# Shaping an antibody interface against Cmr5

The target is Cmr5 from Aquificales, a protein associated with the type III-B CRISPR RAMP module.

Target sequence: MKTLEQERSNYAFKCISEIKELKDISFEKNASSLISKLGTLILTNGLGNTLAFLFAKGKDHHLEVIAIISNWLFRQEGQKEPGFKRDNVKNEIEKIMKKLVLDASVEQYMYYTEETLRLVNWLRRFSDAMLESGGENE

Starting antibody Fv: VH: EVQLVQSGAEVKKPGSSVKVSCKASGYDITWGIIHWVRQAPGQGLEWIGEIDPEYGDTKYNQKFKDRATLTVDKSTSTAYMELSSLRSEDTAVYYCARSRWFLRSMAFYVWGQGTLVTVSS VL: DIQMTQSPSSVSASVGDRVTITCKASQSISDYLAWYQQKPGKSPKLLIYKTKNLRSGVPSRFSDSGSGTDFTLTISSLQPEDFATYFCQQTLSSPYTFGGGTKVEIK

Co-folded model of the target and the binder:
Amino acid sequence: MKTLEQERSNYAFKCISEIKELKDISFEKNASSLISKLGTLILTNGLGNTLAFLFAKGKDHHLEVIAIISNWLFRQEGQKEPGFKRDNVKNEIEKIMKKLVLDASVEQYMYYTEETLRLVNWLRRFSDAMLESGGENE
Amino acid sequence: EVQLVQSGAEVKKPGSSVKVSCKASGYDITWGIIHWVRQAPGQGLEWIGEIDPEYGDTKYNQKFKDRATLTVDKSTSTAYMELSSLRSEDTAVYYCARSRWFLRSMAFYVWGQGTLVTVSS
Amino acid sequence: DIQMTQSPSSVSASVGDRVTITCKASQSISDYLAWYQQKPGKSPKLLIYKTKNLRSGVPSRFSDSGSGTDFTLTISSLQPEDFATYFCQQTLSSPYTFGGGTKVEIK
């Protein structure tokens, strides 16, 4: 039986490994740069505002991060969202934003925020170790 | 390190079925989407369908919907494609391929070696 | 379904030549297009995904361009290992359809 911390770290490792497996250095740099800032964004602006910001930016690495977070947070609901269906990307993200921000109770929202921060710590560690960085001036 | 290894060539009679296997190594098959593609001799590539190995969800090309069945055995990290009511025009190399579940790319970045299925009387 | 029309069906070329292959979608696919190389007896190999995203390890002589419905793959200086068949694929929505292929042959 794995601890929740082990499950969280294993999931983060798989997510970063999938990014690396694309063999796209530009995407790795963009993802690494975003992940390095993600914890601060959430602490400063809150989870909901951070996700809305990423959705508004809408580039591939912004959407990737939204998908990584949402798949983790909803992994135990029996109908896991196994990743975004490409045919309905905008609608899938809107459903996730509604679940996380509008439909969540105060207790659920606090749980989602804390759980996301713990996940982001592992994403940053693996991203720093495995992905090409965006460089110091980015 | 990530590999998809397919079962060997098969010779089948019209009206029968074939079941091709695709074993993942170097990763858990449930991480990613498995697609099936065929290529008739001297012809182009034709997408048959896909399966999400974690949930078993499938999508099929409408051309194959009534004859193709995609399944996964998670315990062996093996995907299967079964094609029924075989005809001579089903003679082709059948490939399995892997794409990411994430939005960025549904391109097929890992391919199996292919399985030749020959349908003849 | 989104139809992918690829041209030419074959190209006869020499080492060092510039080769251009075109691919046209029946409706807009934005930049959701991939290019594959296939050598005889081998499975396809992904070269470029989502237009302009060249995989590491793919030589820089391969490039592509396009958006919407019209796309091109360019090999700037053909090498002996580049004689193969090339396929485009739309990756926007299922069924993920392929172009008919372009065979690049020795002149």

The site combines helices and loops. The helices place acidic E18, E21, D60 and E64 beside nonpolar L22, F27, L63, A67, I68 and V89. The loops contribute D24, F84, R86, D87 and N88, among others.

Antibody residues carry H: or L: for the heavy or light chain and are numbered sequentially along each chain. Target residues have no prefix. All structures and binding effects here are computed predictions rather than measurements. Each mutant is compared with the working design, the best so far.

## 1. H:R100I + L:S94R

This pair of swaps is predicted to diminish binding. H:R100, in CDR-H3, starts with salt bridges to E18 and E64, which isoleucine cannot form, while L:S94 only grazes D87. The mutant cannot be placed reliably on the target, so its contacts offer no explanation.

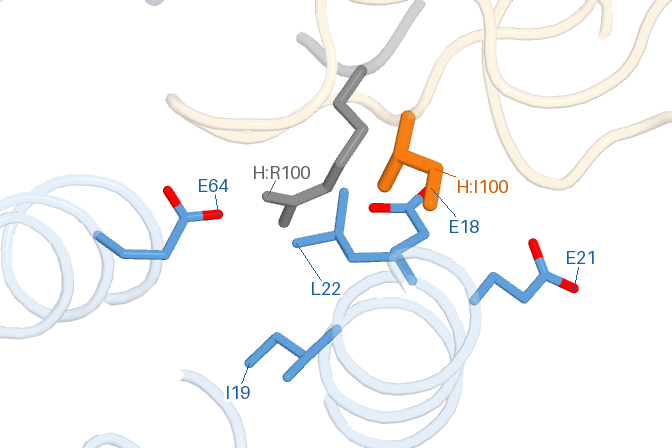
H:R100I near E18, L22 and E64, with the old side chain gray, the new one orange and target residues blue. Throughout, dashed lines are the polar contacts of just the one model drawn; some don't hold up in repeat predictions, and the text doesn't count them.

## 2. H:Y55N + L:R55W

The mutant is far inferior by the score. In the working design, H:Y55 rests against P82 and L:R55 hydrogen-bonds to the E21 backbone. Losing either contact could matter, but the new binding geometry is too uncertain to tell.

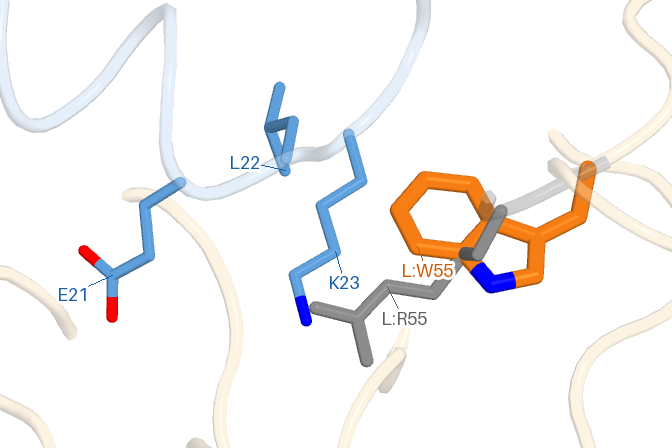
L:R55W beside E21, L22 and K23.

## 3. H:W101L + H:R104I

These CDR-H3 swaps are predicted to boost binding, and both enter the working design. H:R104 has salt bridges to D24 and D60, whereas H:I104 lies against D60, L63 and E64. H:W101L trades packing on N71 and G83 for a backbone hydrogen bond to E18. Elsewhere, H:T30 gains a backbone bond to K14 and H:D52 pairs with R86. Smaller side chains may let the loop settle differently, though neither swap can be credited alone.

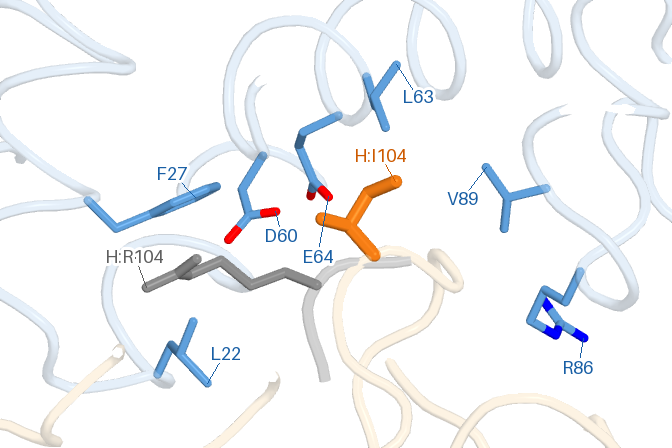
H:R104I among L22, F27, D60, L63 and E64.

## 4. H:R100A + H:I104F

The score is essentially unchanged, so the working design stays. H:A100 gives up a salt bridge to E64 and touches E18, while the larger H:F104 reaches L22 and F27 but leaves L63. Added nonpolar packing may offset the lost polar contacts, which include the H:D52 bridge to R86.

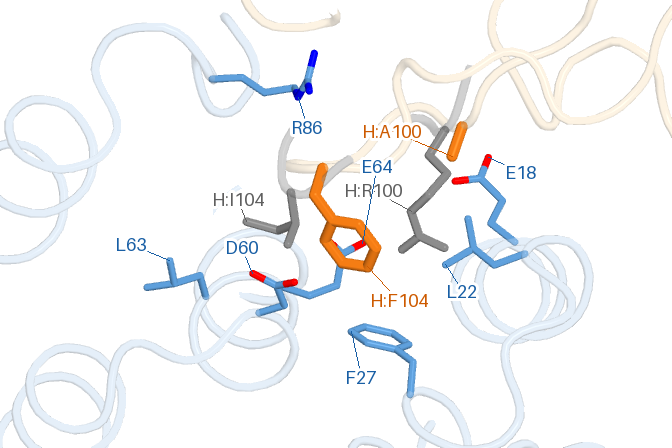
H:I104F and H:R100A with E18, L22, F27, D60 and E64.

## 5. H:D52E + H:Y55V + H:L101M

This combination is computed to be about neutral and is not kept. H:E52 preserves the salt bridge to R86, and H:M101 preserves the backbone bond to E18, as conservative swaps often do. H:V55 loses the tyrosine's packing on K80, E81 and P82, suggesting that this contact is dispensable here or compensated.

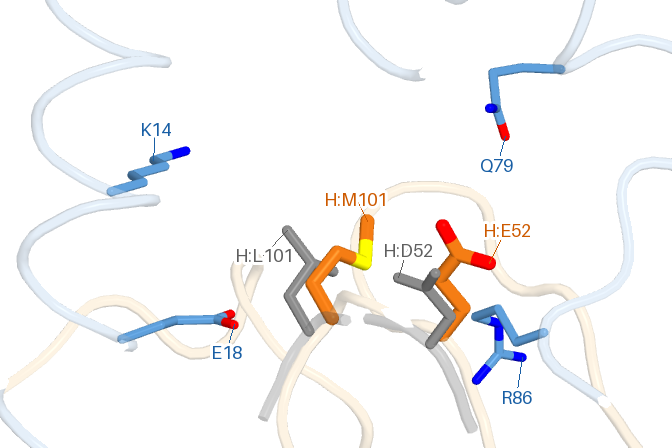
H:L101M and H:D52E with K14, E18 and R86.

## 6. H:W31Y + H:L103I

The modelled interface improves greatly, and this mutant becomes the working design. H:L103 packs only against V89, but H:I103 also meets L63, E64 and F84, and its backbone hydrogen-bonds to E64. In CDR-H1, H:Y31 lies against K14 and E18, where tryptophan covers F13, K14 and S17. Isoleucine branches closer to the backbone than leucine, a shape that plausibly suits this largely nonpolar patch, although the tyrosine may share the credit.

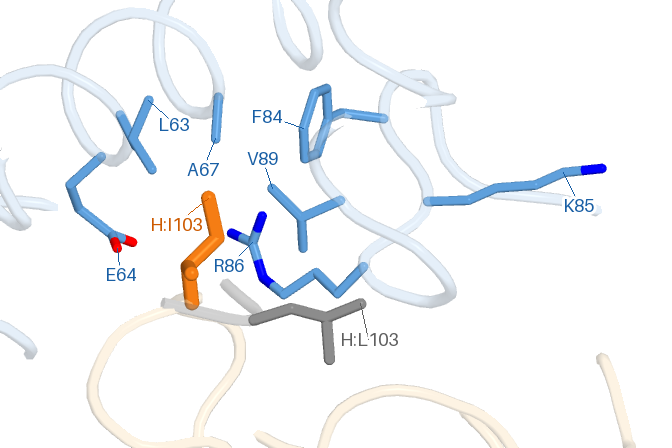
H:L103I among L63, E64, F84 and V89.

## 7. H:Y31F + L:unchanged, H:L101G

These swaps are predicted to diminish binding sharply. Lacking the hydroxyl, H:F31 keeps K14 but loses E18. H:L101 now makes a backbone hydrogen bond to R86, which disappears with glycine, as does the H:I103 bond to E64. Glycine's flexibility may loosen CDR-H3, so even a backbone contact can depend on the side chain.

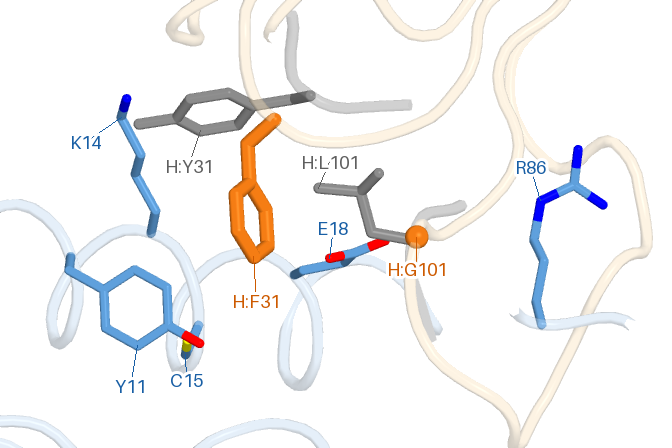
H:Y31F and H:L101G near K14, E18 and R86.

## 8. H:Y55F + H:I103A + L:S94Y

The mutant is computed to be unfavorable. H:A103 touches R86 but abandons L63, E64, F84 and V89, probably because a methyl group cannot fill the same space. H:F55 shifts to R75, and L:Y94 exchanges hydrogen bonding to D87 for a bond to R86, so the cost may be shared.

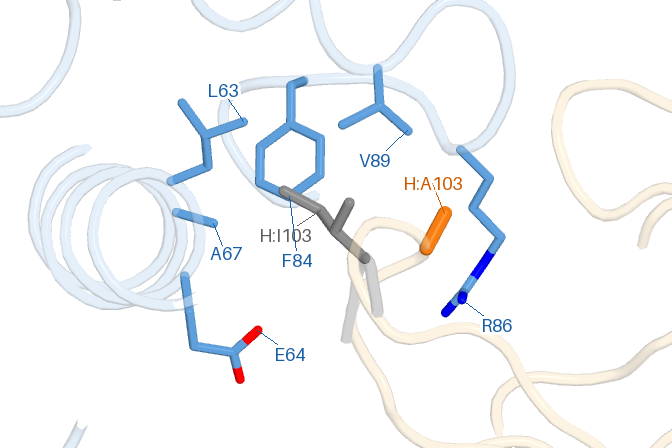
H:I103A with L63, F84, R86 and V89.

## 9. H:R100N + L:S94H

Here the modelled interface deteriorates. In the working design H:R100 pairs with E18 and E21, whereas neutral H:N100 only hydrogen-bonds to the E18 backbone. L:H94 loses serine's bonds to D87, and the H:K59 salt bridge to D87 also goes. Both sides of the site thus lose polar contacts.

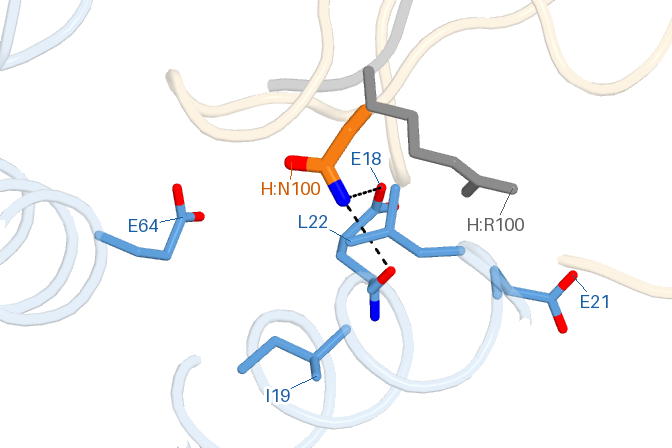
H:R100N beside E18, E21 and L22.

## 10. H:D57K + L:Y32R

This pair is inferior by the score. Both original residues only brush the target. Afterwards H:K57 packs against E81 without a salt bridge, and L:R32 remains marginal near V89. These local contacts explain little, and the cost may lie in lost backbone bonds from H:L101 to R86 and L:L92 to N88.

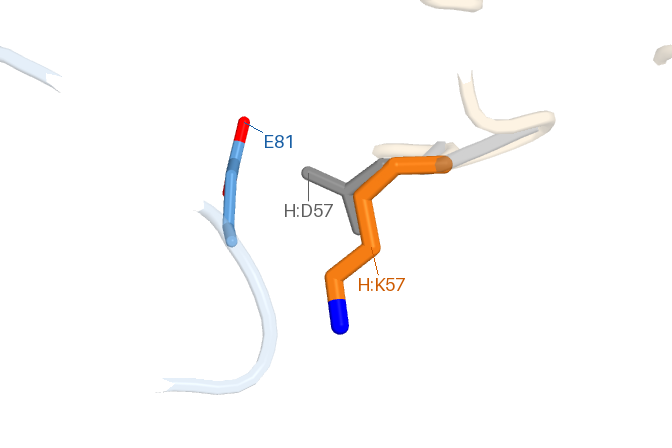
H:D57K near E81, with the old binder overlaid on the new pose.

## 11. H:R98K + H:F102M + L:S94N

Together these are computed to be strongly unfavorable. The H:F102 ring lies against C15, E18, E64 and I68; methionine keeps E64 and I68 and adds A67, but loses C15 and E18. A flat ring may span these helical surfaces better. H:R98K also moves a salt bridge from E18 to E21, and L:N94 lets go of D87.

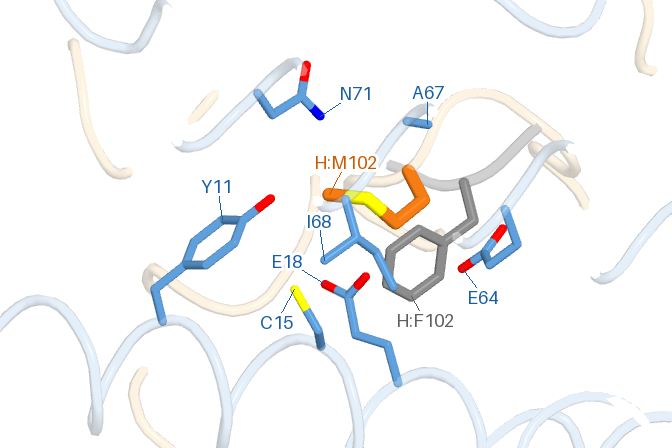
H:F102M among C15, E18, E64, A67 and I68.

## 12. H:R100K + L:L92R

The modelled interface deteriorates markedly. H:K100 keeps the positive charge and still contacts E18 and L22, yet forms neither of arginine's salt bridges. In CDR-L3, L:R92 loses the backbone-to-backbone bond with N88. Either loss could contribute, and conserving charge evidently need not conserve contacts.

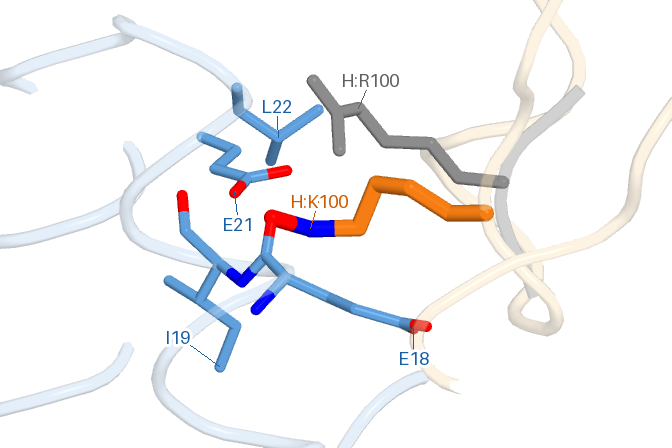
H:R100K near E18, E21 and L22.

## 13. H:Y55R + H:F102R + H:S105T

This mutant is predicted to diminish binding greatly. H:R102 gains salt bridges to E18 and E64, but H:R100 loses its own to E18, and H:I104 loses its backbone bond to E64. H:R55 keeps only K80, a like charge, while H:T105 stays peripheral. The new bridges may not repay the cost of stripping water from a charge beside A67 and I68.

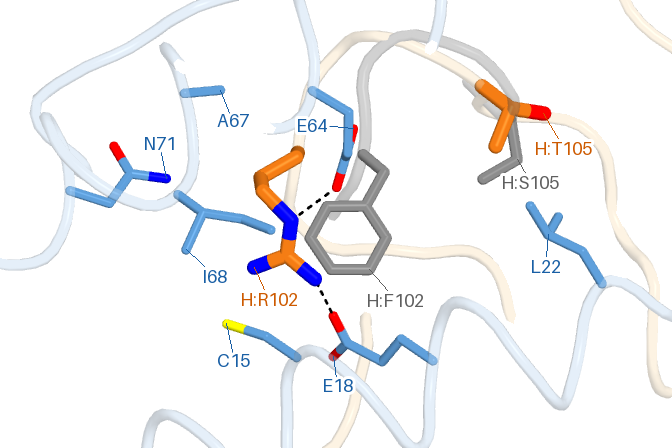
H:F102R and H:S105T with E18, L22, E64 and I68.

## 14. H:D52V + H:M106G

These swaps are computed to be unfavorable. H:D52 has little target contact in this working design, and valine has none that persists. Glycine removes the packing of H:M106 against R86, and the H:L101 backbone bond to R86 vanishes too. Methionine may help hold that arginine in position.

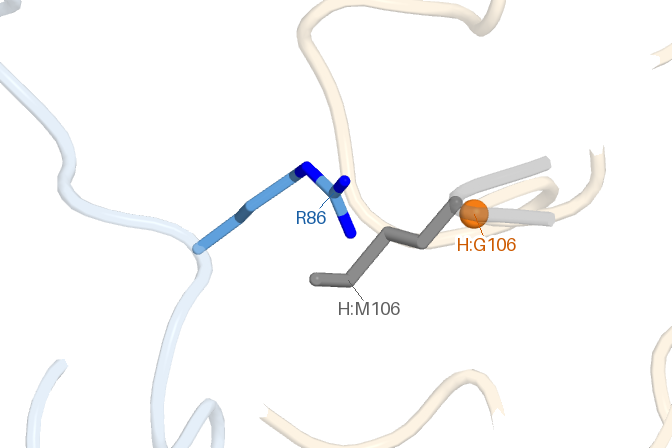
H:M106G beside R86.

## 15. H:D28N + H:R100L + L:N53K

The mutant is far superior by the score and becomes the working design. In CDR-L2, L:N53 scarcely reaches D24 and D60, whereas the longer, positive L:K53 forms salt bridges with both. H:L100 gives up arginine's bridges but packs against E18, E21 and L22. Meanwhile H:R98 pairs with E21, and H:L101 gains I19 and E64. H:N28, like the aspartate before it, makes no lasting contact. Closer loop packing and new charge pairing plausibly cooperate, but no swap is isolated.

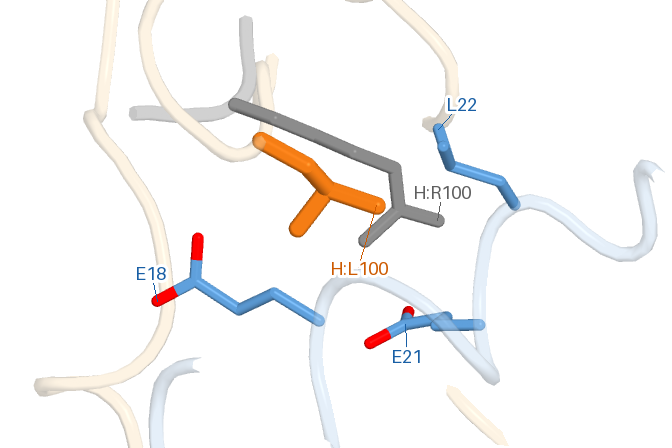
H:R100L against E18, E21 and L22.

## 16. H:D52L + H:L100R + H:I103L

The modelled interface deteriorates severely, and the swaps are discarded. H:L52 cannot keep the salt bridge that H:D52 now makes with R86. H:R100 pairs with E64, but H:L103 only skims that residue, losing isoleucine's broad nonpolar contact. This agrees with mutant 6 in suggesting that branching matters at H:103.

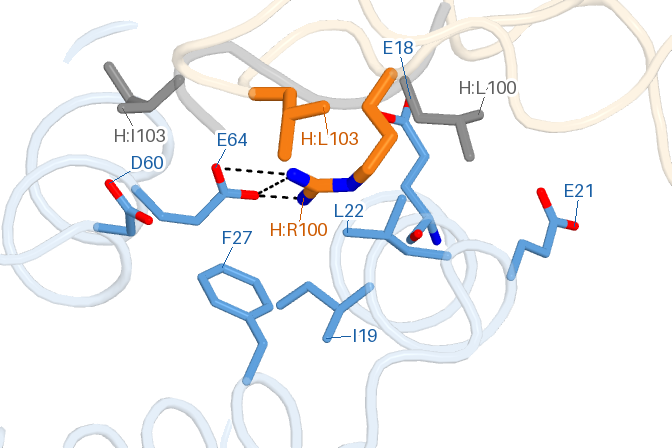
H:I103L and H:L100R with E18, L22, D60 and E64.

## What the predictions favor

The best design is mutant 15, far superior to the start by the score and with a confidently modelled interface. It carries H:D28N + H:W31Y + H:R100L + H:W101L + H:L103I + H:R104I + L:N53K.

Final sequence: VH: EVQLVQSGAEVKKPGSSVKVSCKASGYNITYGIIHWVRQAPGQGLEWIGEIDPEYGDTKYNQKFKDRATLTVDKSTSTAYMELSSLRSEDTAVYYCARSLLFIISMAFYVWGQGTLVTVSS VL: DIQMTQSPSSVSASVGDRVTITCKASQSISDYLAWYQQKPGKSPKLLIYKTKKLRSGVPSRFSDSGSGTDFTLTISSLQPEDFATYFCQQTLSSPYTFGGGTKVEIK

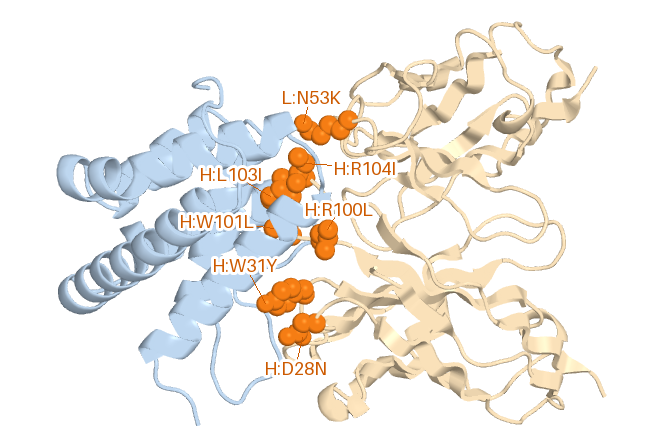
The whole final complex, with the target pale blue, the binder pale orange and side chains that differ from the start as orange spheres.

Despite the site's acidity, the predictions favor a nonpolar CDR-H3 core. Aliphatic H:L100, H:L101 and H:I104 gather around L22, aromatic H:F102 covers A67, I68 and F84, and beta-branched H:I103 fits against L63 and V89. The loop's backbone supplies hydrogen bonds to E18, E64 and R86, while H:M106 packs against R86 and H:Y31 against K14.

Around this core they favor complementary charges: L:K53 for D24 and D60, H:R98 for E21, H:K59 for D87, and H:D52 for R86. Small, polar L:S94 bonds to D87, and the L:L92 backbone bonds to N88.

Because every mutant combines swaps, these preferences remain inferences. The predictions argue against glycine at H:101 or H:106, methionine or arginine at H:102, alanine or leucine at H:103, larger residues at L:94, and positive charges added without an acidic partner in reach.